Fitting a nanobody to a RelE/ParE family toxin

A helical surface that mixes hydrophobic side chains with carboxylates poses a chemical problem: a binder has to cover the greasy patches without stripping water from charges it cannot satisfy. Here that surface belongs to a RelE/ParE family toxin from a type II toxin-antitoxin system of Capnocytophaga, and the binder is a 125-residue nanobody. All structures and binding effects come from computation, not measurement.

Target sequence: MWDVRWSFEAESQYIDILSFWIEHNFSNTYSQKIMKAVEEAEETLSQNPYIAEEKEDCKNGIYFKYRKIVILRNFSLIYIVREAVEIVAFWDNRQDPQKLEI

Starting nanobody: QVQLVESGGGSVQAGGSLRLSCAASGSISGLNVIGWFRQAPGKEREGVAALSLPRGSTYYANSVKGRFTVSLDNAKNTVYLQMNSLKPEDTALYYCAALRITFGKRSSVEIFWYWGQGTQVTVSA

Structure prediction before any mutation:
Amino acid sequence: MWDVRWSFEAESQYIDILSFWIEHNFSNTYSQKIMKAVEEAEETLSQNPYIAEEKEDCKNGIYFKYRKIVILRNFSLIYIVREAVEIVAFWDNRQDPQKLEI
Amino acid sequence: QVQLVESGGGSVQAGGSLRLSCAASGSISGLNVIGWFRQAPGKEREGVAALSLPRGSTYYANSVKGRFTVSLDNAKNTVYLQMNSLKPEDTALYYCAALRITFGKRSSVEIFWYWGQGTQVTVSA
Repeated sequence: MWDVRWSFEAESQYIDILSFWIEHNFSNTYSQKIMKAVEEAEETLSQNPYIAEEKEDCKNGIYFKYRKIVILRNFSLIYIVREAVEIVAFWDNRQDPQKLEI
Repeated sequence: QVQLVESGGGSVQAGGSLRLSCAASGSISGLNVIGWFRQAPGKEREGVAALSLPRGSTYYANSVKGRFTVSLDNAKNTVYLQMNSLKPEDTALYYCAALRITFGKRSSVEIFWYWGQGTQVTVSA
């Protein structure tokens, strides 16, 4: 099984999204649903991180490769595969995707 | 541990105003949200207002939008709830609450709520 790790930026983005929904709902309920879906995604990636196809993008003149899975239709979990599965972003798809950083 | 102490509650006639204060102490670094809940007799506790500490944005229950304002004094570690145009249905015990979300052991996420003991607001017709 692969180790799954989060970058500091990805952790911050994830916590911010969980906090956002708690603030709007005054309840943990939707954030707990997000957490469960993320746990399931982490388990899937630990078994086979190549389940998503590799993509390439360009930001500020720099090309990079990444993989993406979608969670609850609304969130993108962005990762790369090195000696571990490295989650580099967690993004709400209703935000501007060009602000994504890897 | 975070300790929250509310003050500023009292009795007021409908249409009046009150300002609640919540003094925060202890390990307040890294809190994500601080805000206000209320509970009227025989009803469930409901959210009133929240302030995101990283972003500074505010959120309000529909029932209080435009009448209540939440704010923070960083120098005093104190959150305020300014309540204007008060109605009898605003009568409740008001709680200050704080939220911390962290990555715990082995990257698991942990959600912690801290609660004050509450301050009573009574709005007479």

Numbering is sequential along each chain and follows no antibody scheme. At the start, the nanobody's CDR3 lays Leu99, Ile101, Phe103, Val109, Ile111 and Trp113 across a patch that includes the toxin's Tyr14, Ile15, Leu18, Ile22 and Met35. Its Val33, Arg55 and Tyr59 gather around toxin Glu23, while its Phe37 and Ala50 meet toxin Phe26. Every mutation is in the nanobody, and each variant is built on the best design so far and compared with it.

Predicted affinity after mutating tyrosine 59 to tryptophan and leucine 99 to isoleucine is sharply reduced. In CDR2, Tyr59 lies against the toxin's Phe20, Glu23 and His24 and hydrogen bonds to Glu23. The larger indole loses that bond and trades Phe20 for Phe26. Ile99 still touches toxin Ile22, so the visible damage is at 59, though branching nearer the backbone at 99 could also cost something.

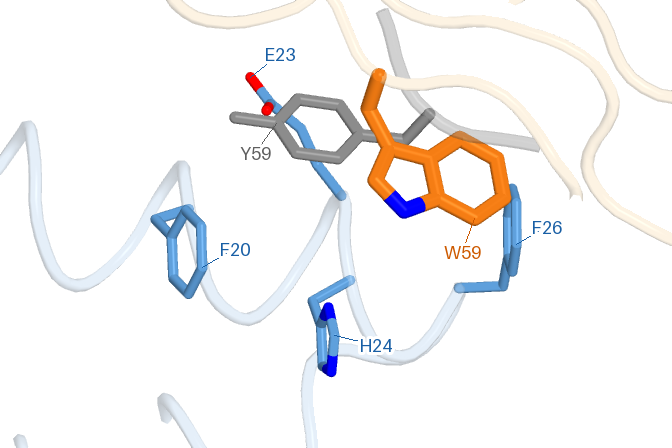
Tyrosine 59 to tryptophan, with the old side chain gray, the new one orange, and the toxin's Phe20, Glu23, His24 and Phe26 blue. Here and below, any dashes link polar atoms that lie close in one sampled model; the text goes by what most predictions agree on, which may be fewer bonds.

For alanine 50 to methionine with phenylalanine 103 to glutamine, the prediction is that binding is about flat. Met50 in CDR2 keeps the contact with toxin Phe26. Gln103 retains toxin Glu11 but gives up the ring's packing against Trp6, Tyr14 and Ile15. Either that packing matters less than it appears to, or the methionine compensates.

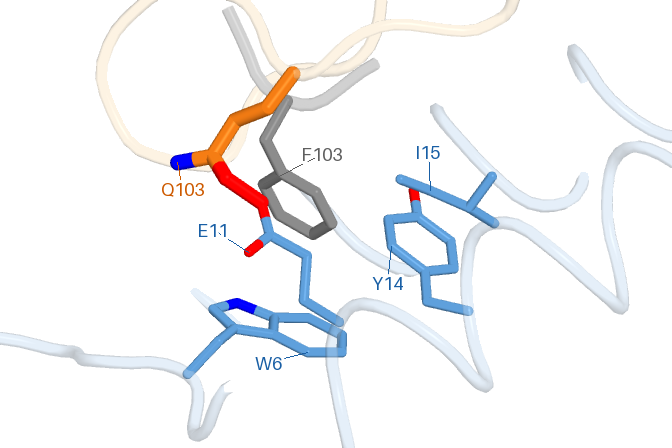
Phenylalanine 103 to glutamine, beside the toxin's Trp6, Glu11, Tyr14 and Ile15.

Mutating threonine 102 to isoleucine and valine 109 to isoleucine leaves the nanobody's predicted binding much as it was. Position 102 loses a glancing touch on toxin Ile15, and Ile109 meets the same Tyr14, Leu18 and Met35 as the valine. Nearby, the nanobody's Ile111 lets go of toxin Ile22 and Asn28 while its Trp113 settles against Asn28. The added bulk seems merely to redistribute the packing.

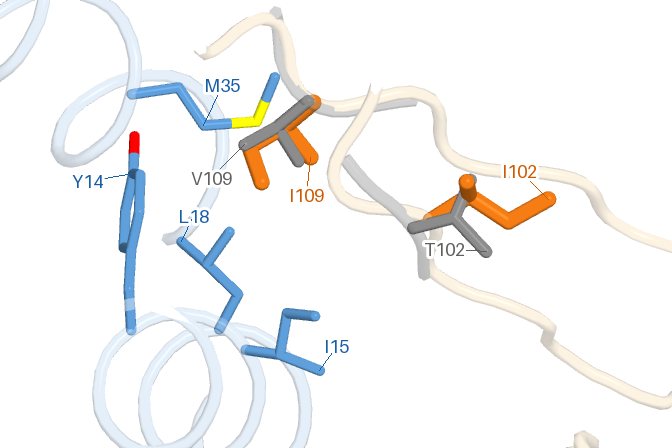
Valine 109 to isoleucine and threonine 102 to isoleucine, with the toxin's Tyr14, Ile15, Leu18 and Met35.

The complex bearing tyrosine 59 to phenylalanine and isoleucine 111 to valine is predicted to be looser. Phe59 keeps the ring contacts but has no hydroxyl to offer toxin Glu23. The shorter Val111 holds toxin Met35 and loses Ile22 and Asn28, although the nanobody's Trp113 gains packing on Asn28. Either the missing hydrogen bond or the shortened reach could be responsible.

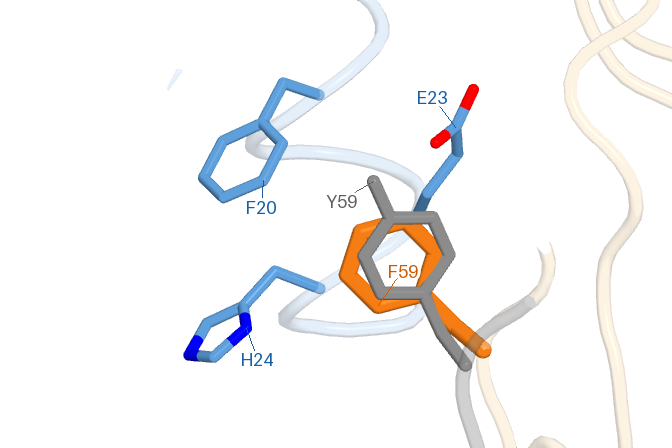
Tyrosine 59 to phenylalanine, beside the toxin's Phe20, Glu23 and His24.

Next is valine 33 to arginine with valine 109 to isoleucine, whose computed binding is far weaker than that of the best design so far. This variant cannot be placed reliably on the toxin. Since Ile109 is tolerated in an earlier variant, suspicion falls on Arg33 in CDR1. Its charge should suit toxin Glu23, but the space the valine fills against that residue may be too small for it.

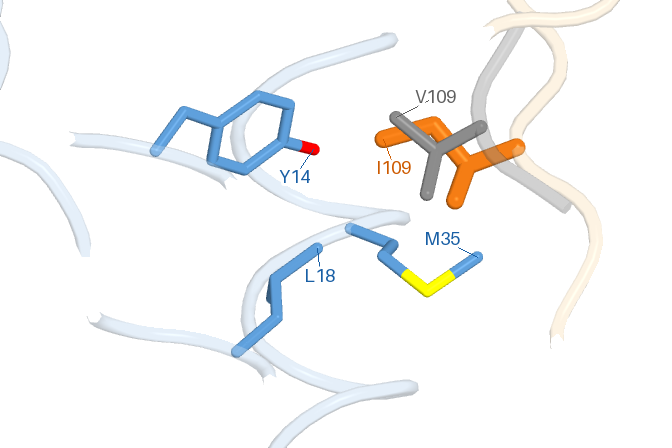
Valine 109 to isoleucine, with the toxin's Tyr14, Leu18 and Met35.

Modelled affinity falls after mutating serine 52 to glycine and tryptophan 113 to phenylalanine. Position 52 in CDR2 only grazes toxin Glu23 either way. Trp113 rests on toxin Ile22 and hydrogen bonds to Asn28, whereas phenylalanine, lacking the indole NH, simply leans on Asn28. The nanobody's Ile111 also loses both of those residues. This points to the tryptophan, though a glycine could also loosen CDR2.

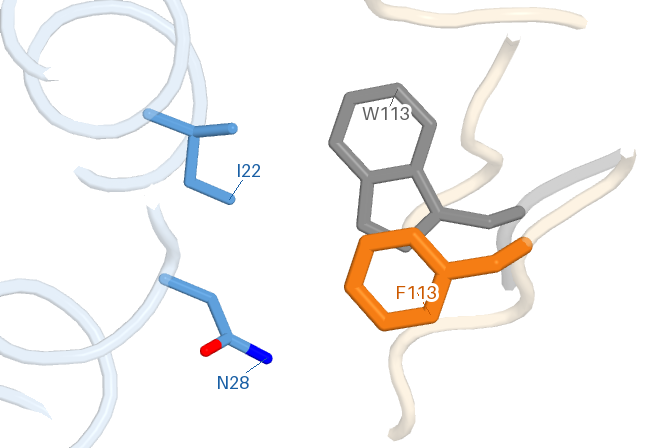
Tryptophan 113 to phenylalanine, beside the toxin's Ile22 and Asn28.

For lysine 105 to arginine, computed binding is essentially flat. Neither side chain holds a lasting contact with the toxin from this CDR3 position, and the charge is conserved. The starting nanobody remains the best design so far.

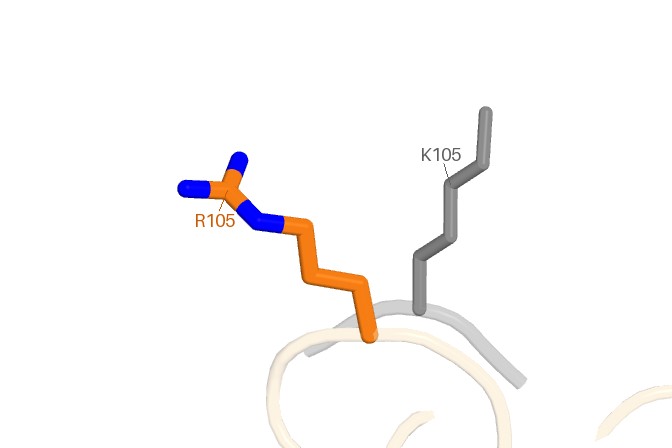
Lysine 105 to arginine, with no toxin residue near enough to draw.

Mutating proline 54 to lysine and arginine 55 to phenylalanine makes the nanobody a stronger predicted binder. CDR2 gives up the salt bridge from Arg55 to toxin Glu23. In exchange Lys54, where the proline had no stable contact, forms a salt bridge with toxin Asp16 and a hydrogen bond to Ser12, and both new side chains lie against Asp16. Engaging this further stretch of helix plausibly outweighs the loss. Both mutations are carried forward.

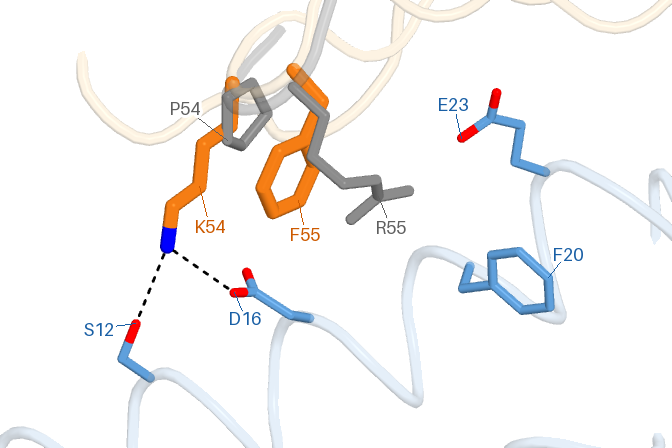
Arginine 55 to phenylalanine and proline 54 to lysine, with the toxin's Ser12, Asp16, Phe20 and Glu23.

With leucine 99 to lysine and phenylalanine 103 to valine, the complex is expected to be far looser. No trustworthy binding geometry emerges, so we can only reason from the old contacts. Lysine would put a charge where leucine covers toxin Ile22, and valine is probably too short to span the toxin's Trp6, Glu11 and Tyr14.

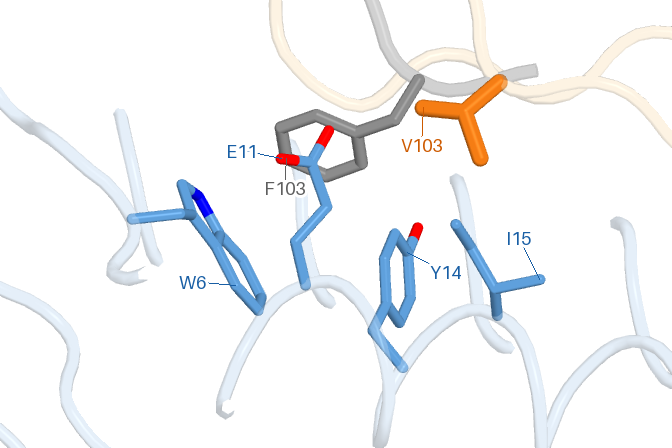
Phenylalanine 103 to valine, with the toxin's Trp6, Glu11, Tyr14 and Ile15.

Lysine 105 to arginine comes up again, now alongside the altered CDR2, and its predicted binding is on par with the best design so far. Once more, neither residue engages the toxin consistently.

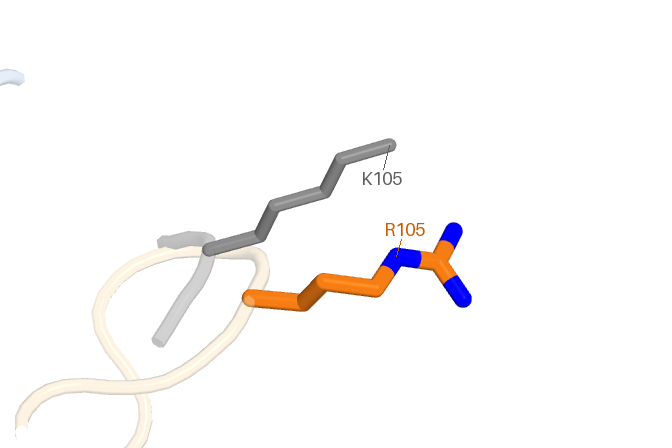
Lysine 105 to arginine, with no toxin residue within drawing range.

Predicted affinity after leucine 99 to lysine and phenylalanine 103 to tyrosine is greatly reduced, and the nanobody again finds no convincing placement. Tyrosine preserves the ring that faces toxin Trp6 and Tyr14, so the simplest reading of both Lys99 variants is that a charge against toxin Ile22 is costly. The lysine is never tested alone, however.

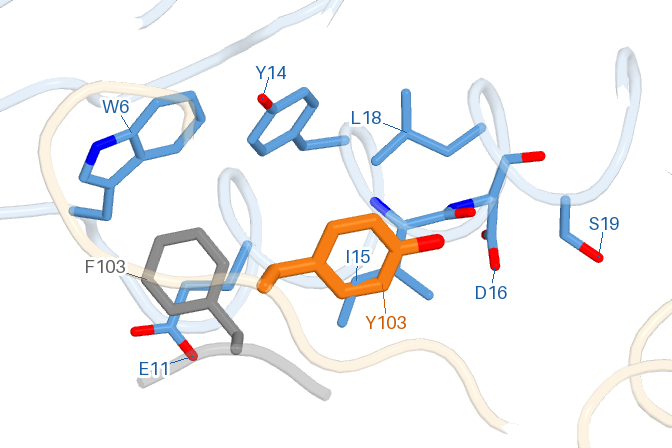
Phenylalanine 103 to tyrosine, laid onto the earlier design's pose, with toxin residues including Trp6, Glu11, Tyr14 and Ile15.

For valine 33 to threonine with lysine 54 to glutamine, modelled binding stays level. Thr33 keeps the packing on toxin Glu23 and adds a hydrogen bond to it, and the nanobody's Leu99 picks up toxin Ser19. Gln54 hydrogen bonds to toxin Asp16 but forfeits the salt bridge and the bond to Ser12. A gain and a loss may be cancelling, and the pair is not kept.

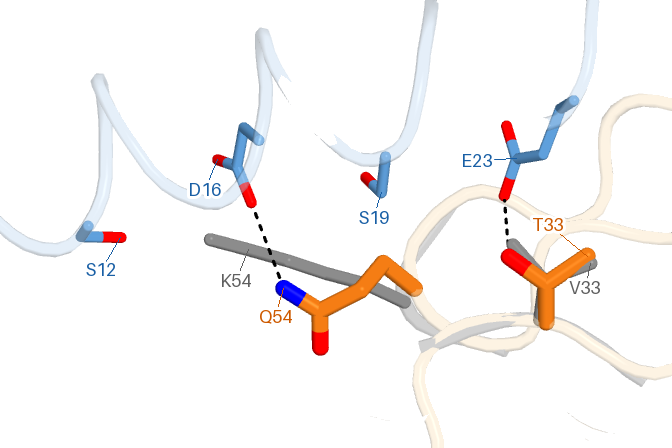
Lysine 54 to glutamine and valine 33 to threonine, with the toxin's Ser12, Asp16, Ser19 and Glu23.

Glycine 104 to proline renders the nanobody a tighter binder in the prediction. Neither residue makes a persistent contact with the toxin, but a hydrogen bond appears between the nanobody's Ser108 and toxin Glu39. Proline restricts a backbone that glycine leaves very free, so it may help hold CDR3 in a shape suited to binding. Pro104 joins the best design so far.

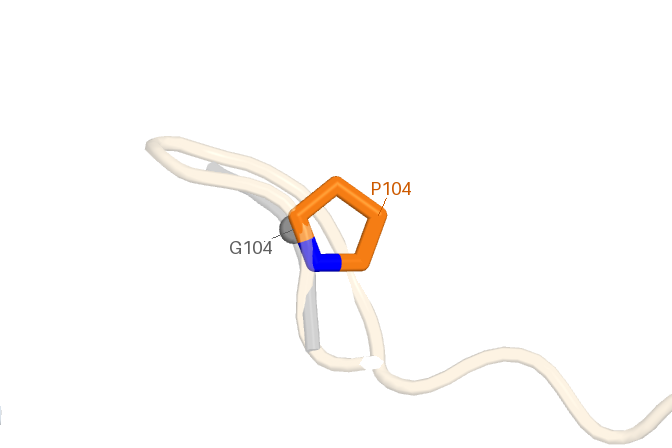
Glycine 104 to proline, with no toxin residue close enough to show.

The complex bearing arginine 106 to tyrosine is predicted to be about as tight as before. Neither side chain settles on the toxin from this CDR3 position, which may be why exchanging a charge for a ring matters so little.

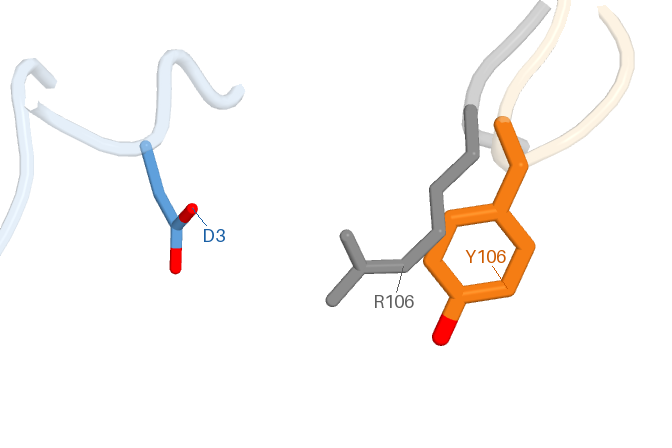
Arginine 106 to tyrosine, with the toxin's Asp3.

The variant with serine 52 to leucine and leucine 99 to glycine has far weaker computed binding, and its position on the toxin is uncertain. Glycine removes the side chain that covers toxin Ile22, while leucine at 52 may crowd toxin Glu23, which the serine only brushes. Either could disrupt the fit.

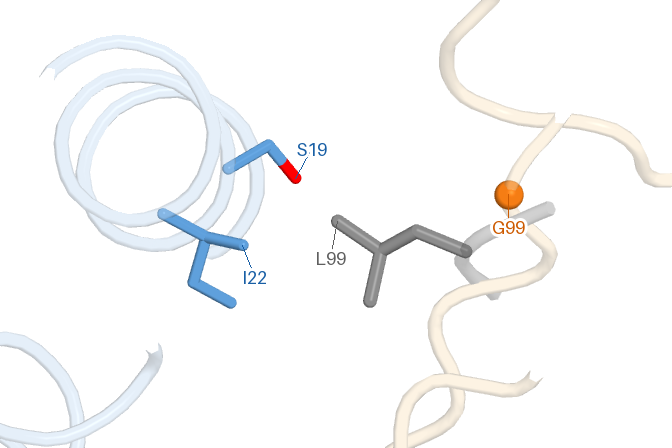
Leucine 99 to glycine, with the toxin's Ser19 and Ile22.

Expected affinity drops steeply after asparagine 32 to tyrosine and phenylalanine 103 to isoleucine. In CDR1, Asn32 skims the toxin's Ile15, Ser19 and Glu23, whereas Tyr32 presses on Ile15. Ile103 touches toxin Glu11 and Ile15 but loses Trp6 and Tyr14. The Gln103 variant loses those aromatics too with no net penalty, so the bulk of Tyr32 or the branched shape of isoleucine may matter more.

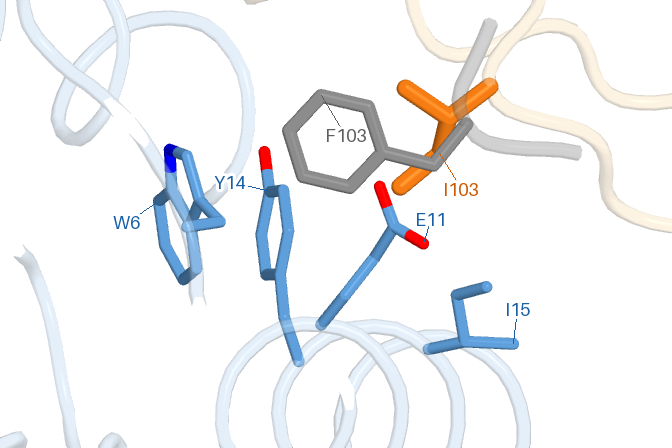
Phenylalanine 103 to isoleucine, beside the toxin's Trp6, Glu11, Tyr14 and Ile15.

For valine 33 to threonine with glutamate 110 to proline, predicted binding is up. Thr33 again hydrogen bonds to toxin Glu23, and Pro110 sits on toxin Met35, where the glutamate had no regular partner. CDR3 also reseats itself: Pro104 gains toxin Tyr14 and Met35, and Lys105 hydrogen bonds to the backbone of toxin Val4. Meanwhile its Val109 leaves toxin Tyr14 and Leu18, and its Ser108 loses toxin Glu39. The new hydroxyl and the reshaped loop may both contribute, and both mutations are kept.

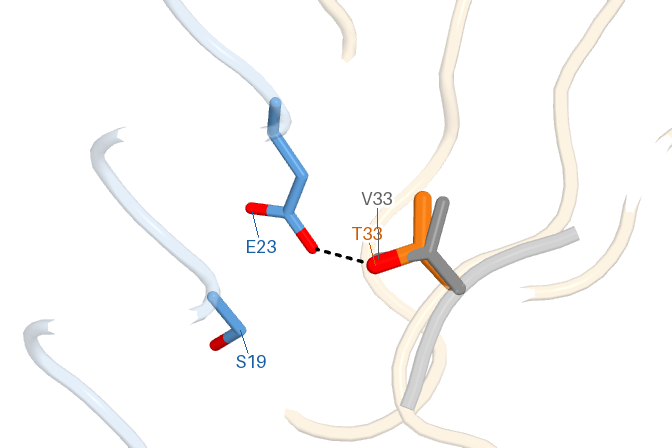
Valine 33 to threonine, beside the toxin's Ser19 and Glu23.

That variant is the best design overall, carrying Thr33, Lys54, Phe55, Pro104 and Pro110. It is predicted to bind far better than the starting nanobody, and its interface is modelled with confidence. In that model its Pro104 also reaches toxin Leu18, and its Lys105 and Arg106 form salt bridges with toxin Glu42 and Glu11, respectively.

Final nanobody: QVQLVESGGGSVQAGGSLRLSCAASGSISGLNTIGWFRQAPGKEREGVAALSLKFGSTYYANSVKGRFTVSLDNAKNTVYLQMNSLKPEDTALYYCAALRITFPKRSSVPIFWYWGQGTQVTVSA

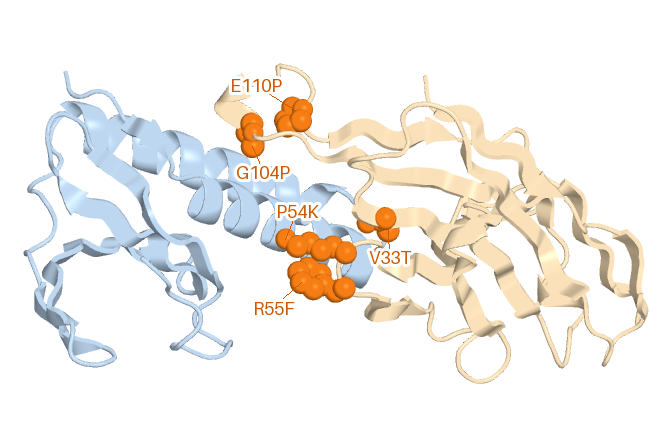
The whole final complex, with the toxin pale blue, the nanobody pale orange, and side chains that differ from the start as orange spheres.

The predictions favor a binder that covers the toxin's hydrophobic patch with a nonpolar, probably stiffened CDR3. That means Leu99, Ile111 and Trp113 around toxin Ile22, Ile101 on toxin Ile15 and Leu18, and prolines at 104 and 110 against toxin Met35. Of the retained mutations, only Pro104 shows its benefit in isolation. Phe103 covers toxin Trp6 and Tyr14, though glutamine there is tolerated alongside Met50, and nonpolar residues at 37 and 50 meet toxin Phe26.

Around that patch, the predictions favor polar partners of the right size: a small hydroxyl-bearing residue at 33 for toxin Glu23, lysine at 54 with phenylalanine at 55 for toxin Asp16, and the indole of Trp113 for toxin Asn28. Tyrosine remains the preferred residue at 59, against toxin Phe20, Glu23 and His24, although the final model lacks its original hydrogen bond. The warnings all come from paired mutations and so are inferences, but they argue against replacing Leu99, Tyr59 or Trp113, shortening Ile111, or forcing large side chains into positions 32, 33 and 52.